Designing an antibody Fv against flagellar FliJ

A tryptophan sits on a helical face of the flagellar protein FliJ from Saccharospirillaceae, with a tyrosine one turn away and a run of arginines and lysines alongside. This aromatic, positively charged surface is the target for an antibody Fv. The complexes described here are predicted, and each effect on binding is a computed judgment of the interface rather than a measurement.

The target sequence is: MSRSSRLKIVERLAVQREEQAAQALAQVRAQIETEEKRLEELVSYRQEYLSYLDEQGTKGISMQQWHRTQSFIDQLATLSGRQQQTIEGWRSREQQILEKWRELYQRRKNIGRFIDKISTEEAIAADKQEQKLIDELVNQRYSG

The starting antibody is: VH: EVTLKESGPALVKPTQTLTLTCTFSGFSLSISGMGVGWIRQPPGKALEWLANIWYKDKKYYNPSLKNRLTISKDTSKNQVVLTMTNMDPVDTATYYCARAYSDIIDVWGQGTMVTVSS VL: DIQMTQSPSSLSASVGDRVTITCLASEDIRKDLAWYQQKPGKAPKLLIYAARFLQSGVPSRFSGSGSGTDYTLTISSLQPEDFATYYCQQDYSESFTFGGGTKVEIK

This is the structural model for those sequences.
């Protein structure tokens, strides 16, 4: 087994580790998108209730209904704050995985480049050995 | 915020040497995996990569231009310098510097137009 | 030196169209490919890196795929701001190379 062929096993492992990190990154990014959509919904609901209160202020809303609606608006603000903290947690995890992926990405590229260099050197050496063998066979025939 | 800005002459005569400086901020070339590259674009034509310099001072050049190009850095000044010798009218182009982090070119300068004419 | 062949060189499309741009490498570049958008008079902007990952701030209507020598950029529903020239670029080699570009024009 040639040196470059043995190193292909190391390259395959490096590719696998890079792809595992890439998959983890994709999963975290999908989760962030989901959590951001939830935040957008909470913000939108809160805005709808604020608009309702503004509209109903000109039509005469009961004090009980106003306080109940205001209480719900305050709860949506609290939920939005919690949702933002959740998103920040996922963003921190995303950055950790992204850093790891960059390391594995660079390692895989360096292994591949090194293997390409070694394969070229082996091909040159193999051609020289073949020519040497051919020359030896000719010499045996005509000198001896 | 990561920014890069190209500076140098707008007009160069044929056979003269072009020297372009990239001044950047928001990152350091001492960071592992960090690099700065130069890319040019003749008017109405495609992008052409010229050179990269990496954080450990490794340098790579476009093979077709390698004997005309020299790239260097001054990490303390946040600058990268490209020198291109024996300028010709066909070298008229917009010259960009750009950040390459782990080989990914992710931030570009605005570019500087260099015209080579007698 | 790795040659990048981009096709088509230009195309005309309408808002809402699905657009696909192809990039062929002269050898296996192991998904080490980026896509850039360039508007007239502006610097290029990174859209996709490592063949498939969206750069931060890029709309999800952009996507990239491919492996080996064959790569594609897809815009699922073309918007007015997407009329631009698009470039692919390999970063597998220490010597980077760009494709010839694809100009996307209003039909």
């Amino acid at each position: 087994m040639s040196r470059s062929s043995r190193l292909k096993i190391v390259e395959r492992l490096a590719v696998q580790r890079e792809e595992q990190a890439a998959q983890a990154l994709a999963q975290v990014r999908a989760q962030i998108e989901t959590e951001e959509k939830r935040l957008e919904e909470l913000v939108s609901y809160r805005q709808e209730y604020l608009s309702y209160l503004d509209e109903q202020g000109t039509k005469g809303i009961s004090m009980q209904q106003w306080h109940r609606t205001q209480s719900f608006i305050d709860q949506l603000a609290t939920l939005s704050g919690r949702q933002q903290q959740t998103i920040e947690g996922w963003r921190s995890r995303e950055q950790q995985i992204l850093e790891k992926w960059r390391e594995l990405y660079q390692r895989r590229k360096n292994i591949g480049r090194f293997i390409d260099k070694i394969s070229t050197e082996e091909a040159i050496a193999a051609d020289k050995q073949e020519q040497k063998l051919i020359d030896e066979l000719v010499n045996q025939r005509y000198s001896g | 915020e990561v920014t890069l800005k190209e500076s140098g002459p707008a007009l160069v005569k044929p056979t003269q040497t072009l020297t372009l400086t990239c001044t950047f901020s928001g990152f350091s070339l001492s960071i592992s995996g960090m690099g700065v590259g130069w890319i040019r674009q003749p008017p109405g034509k495609a992008l052409e990569w010229l050179a990269n310099i990496w954080y450990k001072d490794k340098k790579y050049y476009n093979p077709s231009l390698k004997n005309r190009l020299t790239i260097s850095k001054d990490t303390s000044k946040n600058q990268v310098v490209l020198t291109m010798t024996n300028m010709d009218p066909v070298d008229t182009a917009t010259y960009y510097c750009a950040r390459a982090y782990s080989d990914i070119i992710d931030v570009w300068g605005q570019g500087t137009m260099v015209t080579v004419s007698s | 030196d790795i040659q990048m062949t981009q096709s088509p060189s230009s195309l005309s499309a309408s808002v809402g169209d699905r657009v696909t741009i192809t990039c062929l490498a002269s050898e296996d570049i192991r998904k080490d490919l980026a896509w850039y958008q360039q508007k007239p008079g502006k610097a290029p902007k990174l859209l996709i890196y490592a063949a498939r990952f969206l750069q931060s701030g890029v709309p999800s209507r952009f996507s990239g795929s491919g492996s080996g020598t064959d790569y594609t950029l897809t815009i699922s529903s073309l918007q007015p701001e997407d009329f631009a020239t698009y470039y692919c670029q390999q970063d597998y080699s220490e010597s980077f190379t760009f494709g010839g570009g694809t100009k996307v024009e209003i039909k």

Numbering is sequential along each chain. Antibody residues carry VH or VL, and residues without a prefix belong to FliJ. At the start, VL Y49, VL A50, VL F53 and VH I104 gather around W101, while VL D32, VL D91 and VH D103 form salt bridges among R108, K109 and R113. Each candidate is built on the best design so far, called the reference, and compared with it.

What does VL Y49R do to the starting design? It gives what is expected to be a weaker binder. The framework tyrosine rests against W101, whereas the arginine version cannot be placed reliably. Trading an aromatic partner for a positive charge probably suits this basic surface poorly.

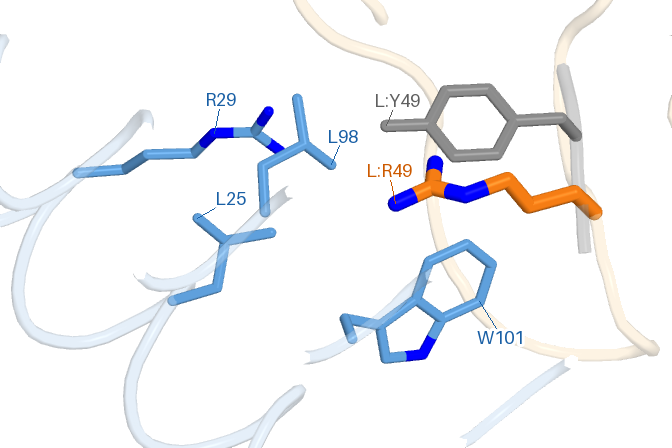
VL Y49R near L25, R29, L98 and W101, with the old side chain gray, the new one orange and target residues blue. Here and below, any dashes link polar atoms that lie close in one sampled model; the discussion ignores those that don't recur across predictions.

How does VH Y101E, in CDR-H3, compare? Predicted binding is about the same, and the reference stays. The tyrosine's packing against R102 becomes a salt bridge, and VL K31 gains another with E19. The charge pairs may simply offset the lost packing.

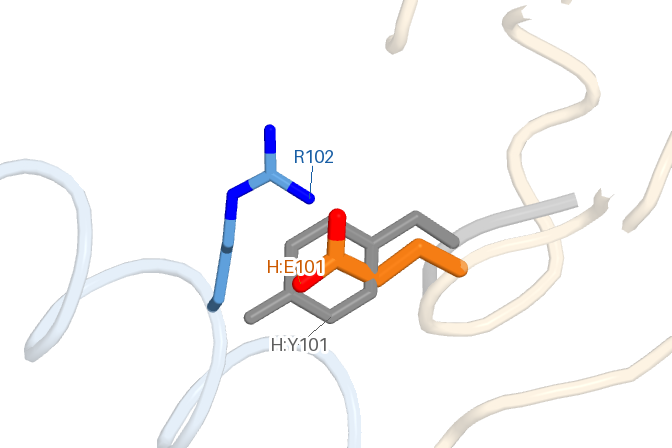
VH Y101E beside the target's R102.

What comes of VL F53L + VL E94L? This candidate is expected to be a stronger binder and becomes the reference. In CDR-L2, VL L53 touches A22 and W101 as the phenylalanine does, and in CDR-L3, VL L94 takes over the glutamate's contact with R113. Elsewhere, VL K31 pairs with E19 and the VL L54 backbone hydrogen-bonds to R29. Leucine may suit the hydrocarbon stretch of R113, but this comparison cannot separate the two mutations.

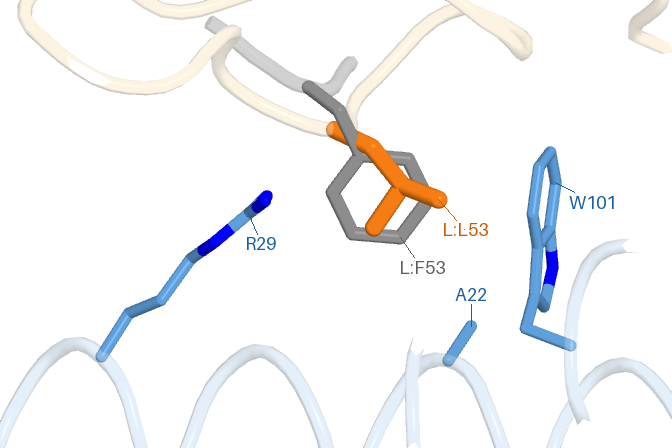
VL F53L with the target's A22, R29 and W101.

And if the mutations are VH Y55F + VL L53Y? A much weaker binder is expected. VH Y55, in CDR-H2, has no lasting contact in the reference, while VL L53 lies against A22 and W101. With both changed, no dependable arrangement emerges. A hydroxyl may fit that nonpolar spot badly, though either mutation could be responsible.

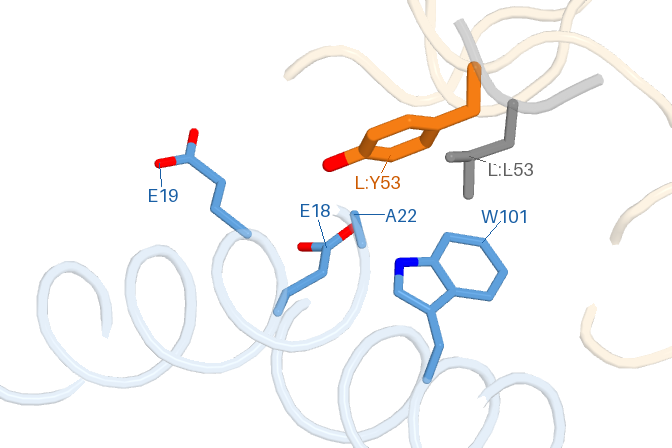
VL L53Y with the target's E18, E19, A22 and W101.

What follows from reversing a CDR-H3 charge with VH D103K? The result is expected to be a far weaker binder. The aspartate hydrogen-bonds to Q106 and lies against K109 in a salt bridge. Lysine leaves the binding geometry uncertain, plausibly because it replaces that attraction with repulsion.

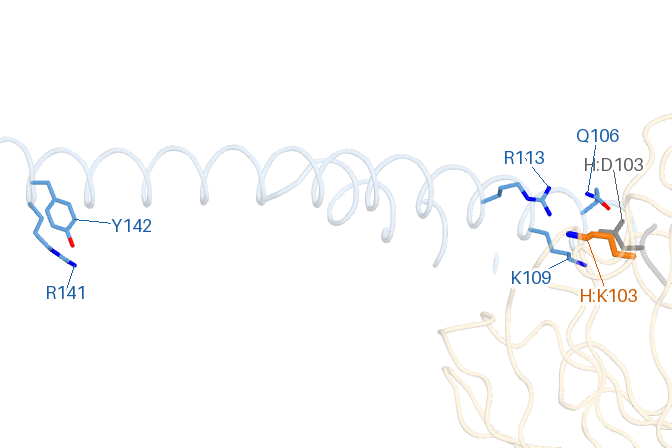
VH D103K near the target's Q106, K109 and R113.

How does VH S102N + VL Y49W fare? Predicted binding falls sharply. In the reference, VH S102 in CDR-H3 touches Q106 and bonds to it through its backbone, while VL Y49 bonds to R29 and leans on W101. Neither replacement is positioned with confidence. Both are larger, so crowding is possible at either site.

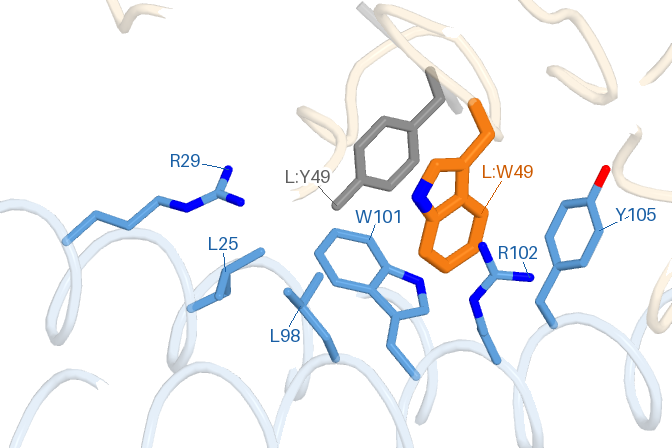
VL Y49W among target residues including L25, R29, L98 and W101.

What about VH K58S + VL L53F? It is expected to bind about as well as the reference and is not kept. VH position 58, in CDR-H2, makes no steady contact either way. The restored phenylalanine still meets A22 and W101, although the links from VL R30 to D116 and from VL L54 to R29 disappear. VL position 53 thus seems to accept both leucine and phenylalanine, which hints, without proof, that VL E94L matters more in the earlier gain.

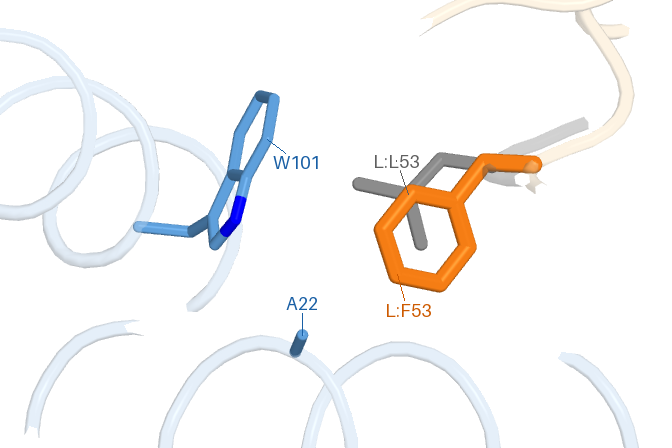
VL L53F beside the target's A22 and W101.

Where does VL L53F + VL D91E lead? A weaker binder is expected, with neither new residue reliably located. Besides the W101 contact of VL L53, this puts at stake the hydrogen bond from VL D91 in CDR-L3 to Y105, and its backbone bond and salt bridge to K109. Since phenylalanine appears tolerated, suspicion falls on the glutamate, which keeps the charge but may reach too far.

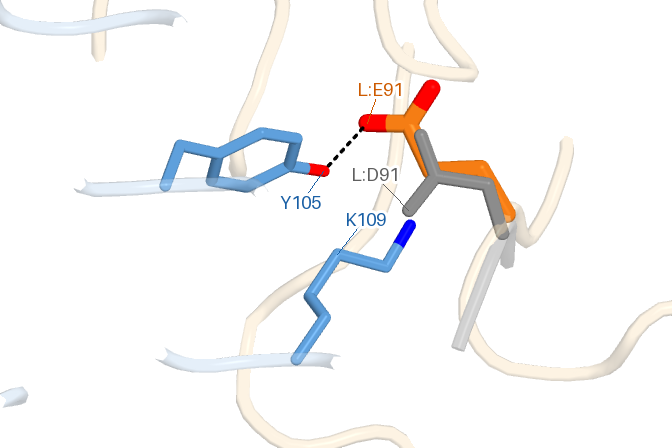
VL D91E with the target's Y105 and K109.

What happens with VH D103L? This candidate is expected to be a weaker binder. Leucine cannot reproduce the aspartate's polar bonds to Q106 and K109, and its placement is unresolved. Taken with the larger drop for lysine, this suggests that removing the negative charge hurts and reversing it hurts more.

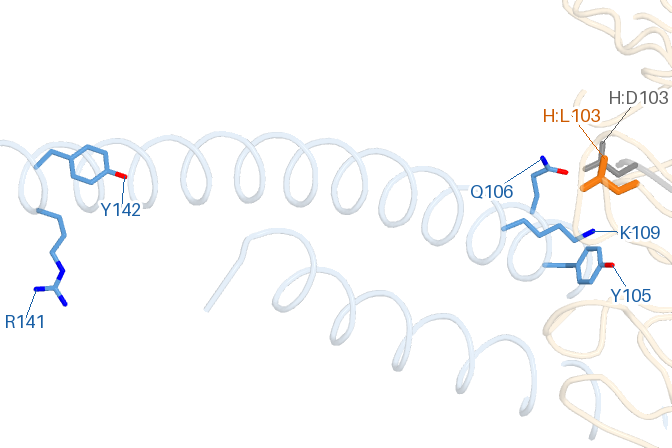
VH D103L near the target's Y105, Q106 and K109.

What is the effect of VH G33L, in CDR-H1? The prediction is a stronger binder, and the mutation is carried forward. Glycine has no steady contact, but leucine reaches R102 and Q106. VH S102 also gains hydrogen bonds to Q106 and the R102 backbone, and VH D106 pairs with R102, while VL K31 loses E19. The leucine probably fills vacant space and steadies neighbouring CDR-H3.

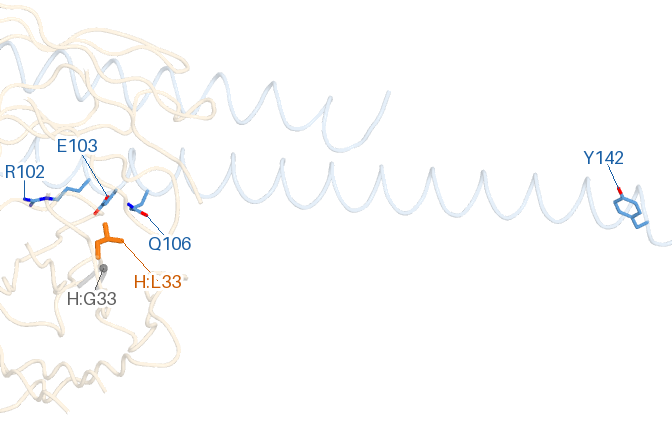
VH G33L with the target's R102, E103, Q106 and Y142.

How does the new reference respond to VH Y60H? Expected binding hardly moves, so the tyrosine stays. Neither residue at this CDR-H2 position engages FliJ consistently, which fits the lack of change.

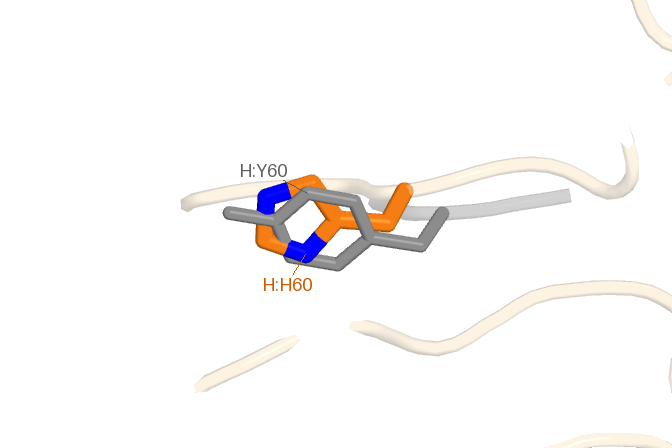
VH Y60H, with no target residue near enough to draw.

What does VL Y49W do on its own? It is expected to make a weaker binder. Tryptophan keeps the W101 contact and adds L25 and L98, but gives up the hydrogen bond to R29. VH D106 also loses its bridge to R102, and VL D91 its packing on Y105. Broader nonpolar contact apparently fails to repay these losses.

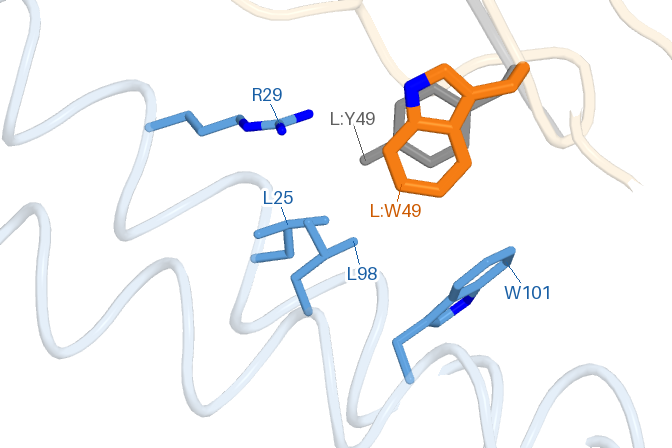
VL Y49W with the target's L25, R29, L98 and W101.

And VL D32W, in CDR-L1? Here a far weaker binder is expected. The aspartate nestles against Y105 and K109, hydrogen-bonds to Y105 and pairs with R108. With tryptophan there is no trustworthy binding mode, probably because a bulky, neutral ring neither fits this niche nor answers its charge.

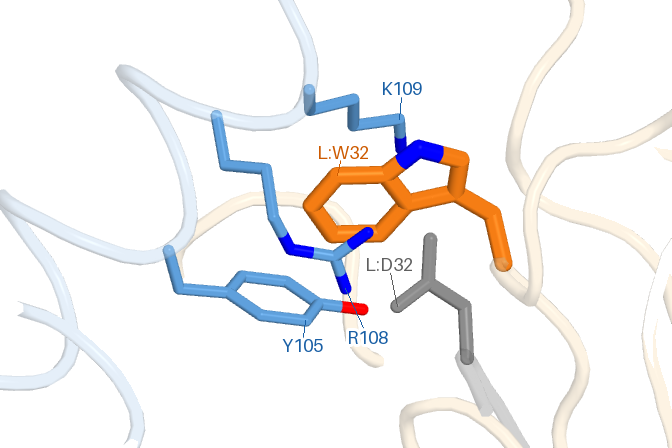
VL D32W with the target's Y105, R108 and K109.

How does a swap between isomers, VH L33I, turn out? The isoleucine version is expected to be a weaker binder. It touches Q106 but no longer R102, and hydrogen bonds to Q106 from the VH S102 backbone and VH D103 vanish, although VH D103 gains packing on K109. Branching nearer the backbone seems to fit this space less well.

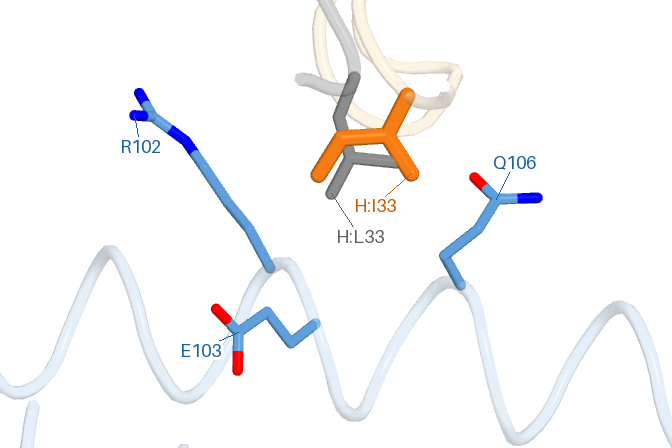
VH L33I with the target's R102, E103 and Q106.

What does VL Y92R bring to CDR-L3? Predicted binding is much weaker. The backbone bond to R113 survives, the hydrogen bond to D116 becomes a salt bridge, and VL R30 pairs with E11. However, the new arginine sits near R108, and both VL D32 and VL D91 lose their packing on Y105. Repulsion and a disturbed centre likely outweigh the added salt bridges.

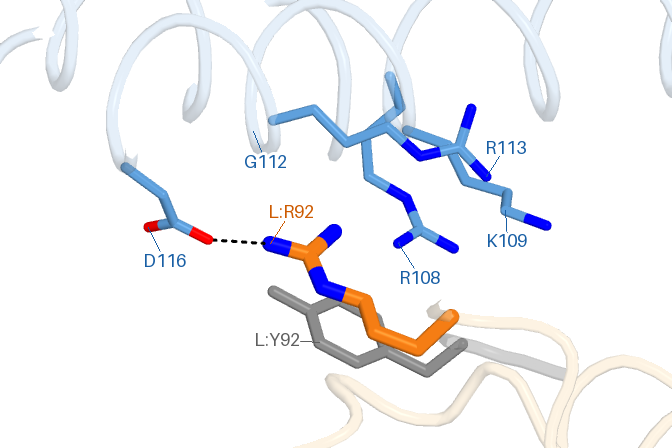
VL Y92R near the target's R108, R113 and D116.

What results from VH W54N, in CDR-H2? This candidate is expected to be a stronger binder and becomes the reference. Neither side chain holds a steady contact with FliJ. Elsewhere, K109 gains a backbone bond from VH S102 and packing from VH D103, while VH S102 loses its bonds to Q106, VH D106 loses R102, and VL R30 approaches the like-charged K8. An indirect shift of CDR-H3 is possible, but these contacts do not clearly explain the gain.

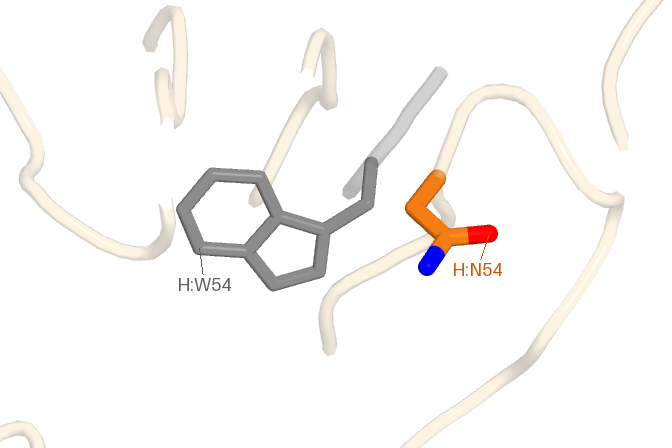
VH W54N, with no target residue close enough to show.

The best design overall carries VH G33L + VH W54N + VL F53L + VL E94L. Its interface is confidently modelled, and it is expected to be a far stronger binder than the start.

Its sequence is: VH: EVTLKESGPALVKPTQTLTLTCTFSGFSLSISLMGVGWIRQPPGKALEWLANINYKDKKYYNPSLKNRLTISKDTSKNQVVLTMTNMDPVDTATYYCARAYSDIIDVWGQGTMVTVSS VL: DIQMTQSPSSLSASVGDRVTITCLASEDIRKDLAWYQQKPGKAPKLLIYAARLLQSGVPSRFSGSGSGTDYTLTISSLQPEDFATYYCQQDYSLSFTFGGGTKVEIK

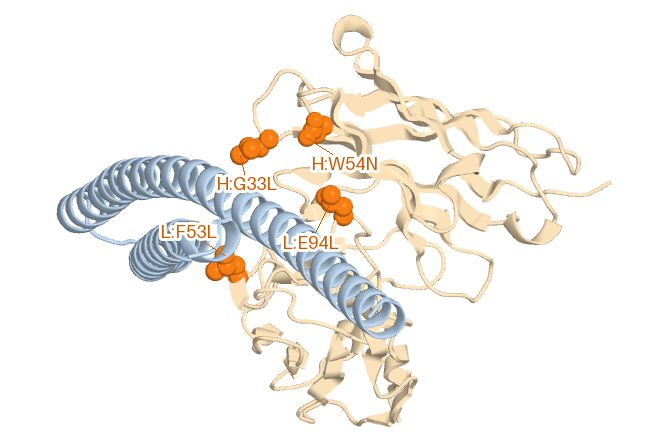
The whole final complex, with FliJ pale blue, the antibody pale orange and side chains that differ from the start as orange spheres.

What, then, does FliJ want from a binder? The predictions favor aspartates at VL 32, VL 91 and VH 103, facing Y105, Q106 and the basic R108, K109 and R113. Around W101 they favor tyrosine at VL 49, which also bonds to R29, and leucine or phenylalanine at VL 53. Toward the edges they prefer leucine at VH 33 against R102 and Q106, tyrosine at VL 92 by D116, and probably leucine at VL 94 against R113. Asparagine is preferred to tryptophan at VH 54 for unclear reasons, and VH 101 accepts tyrosine or glutamate. The predictions argue against adding positive charge at this interface, giving up the central aspartates, or putting bulkier side chains where a polar contact already fits.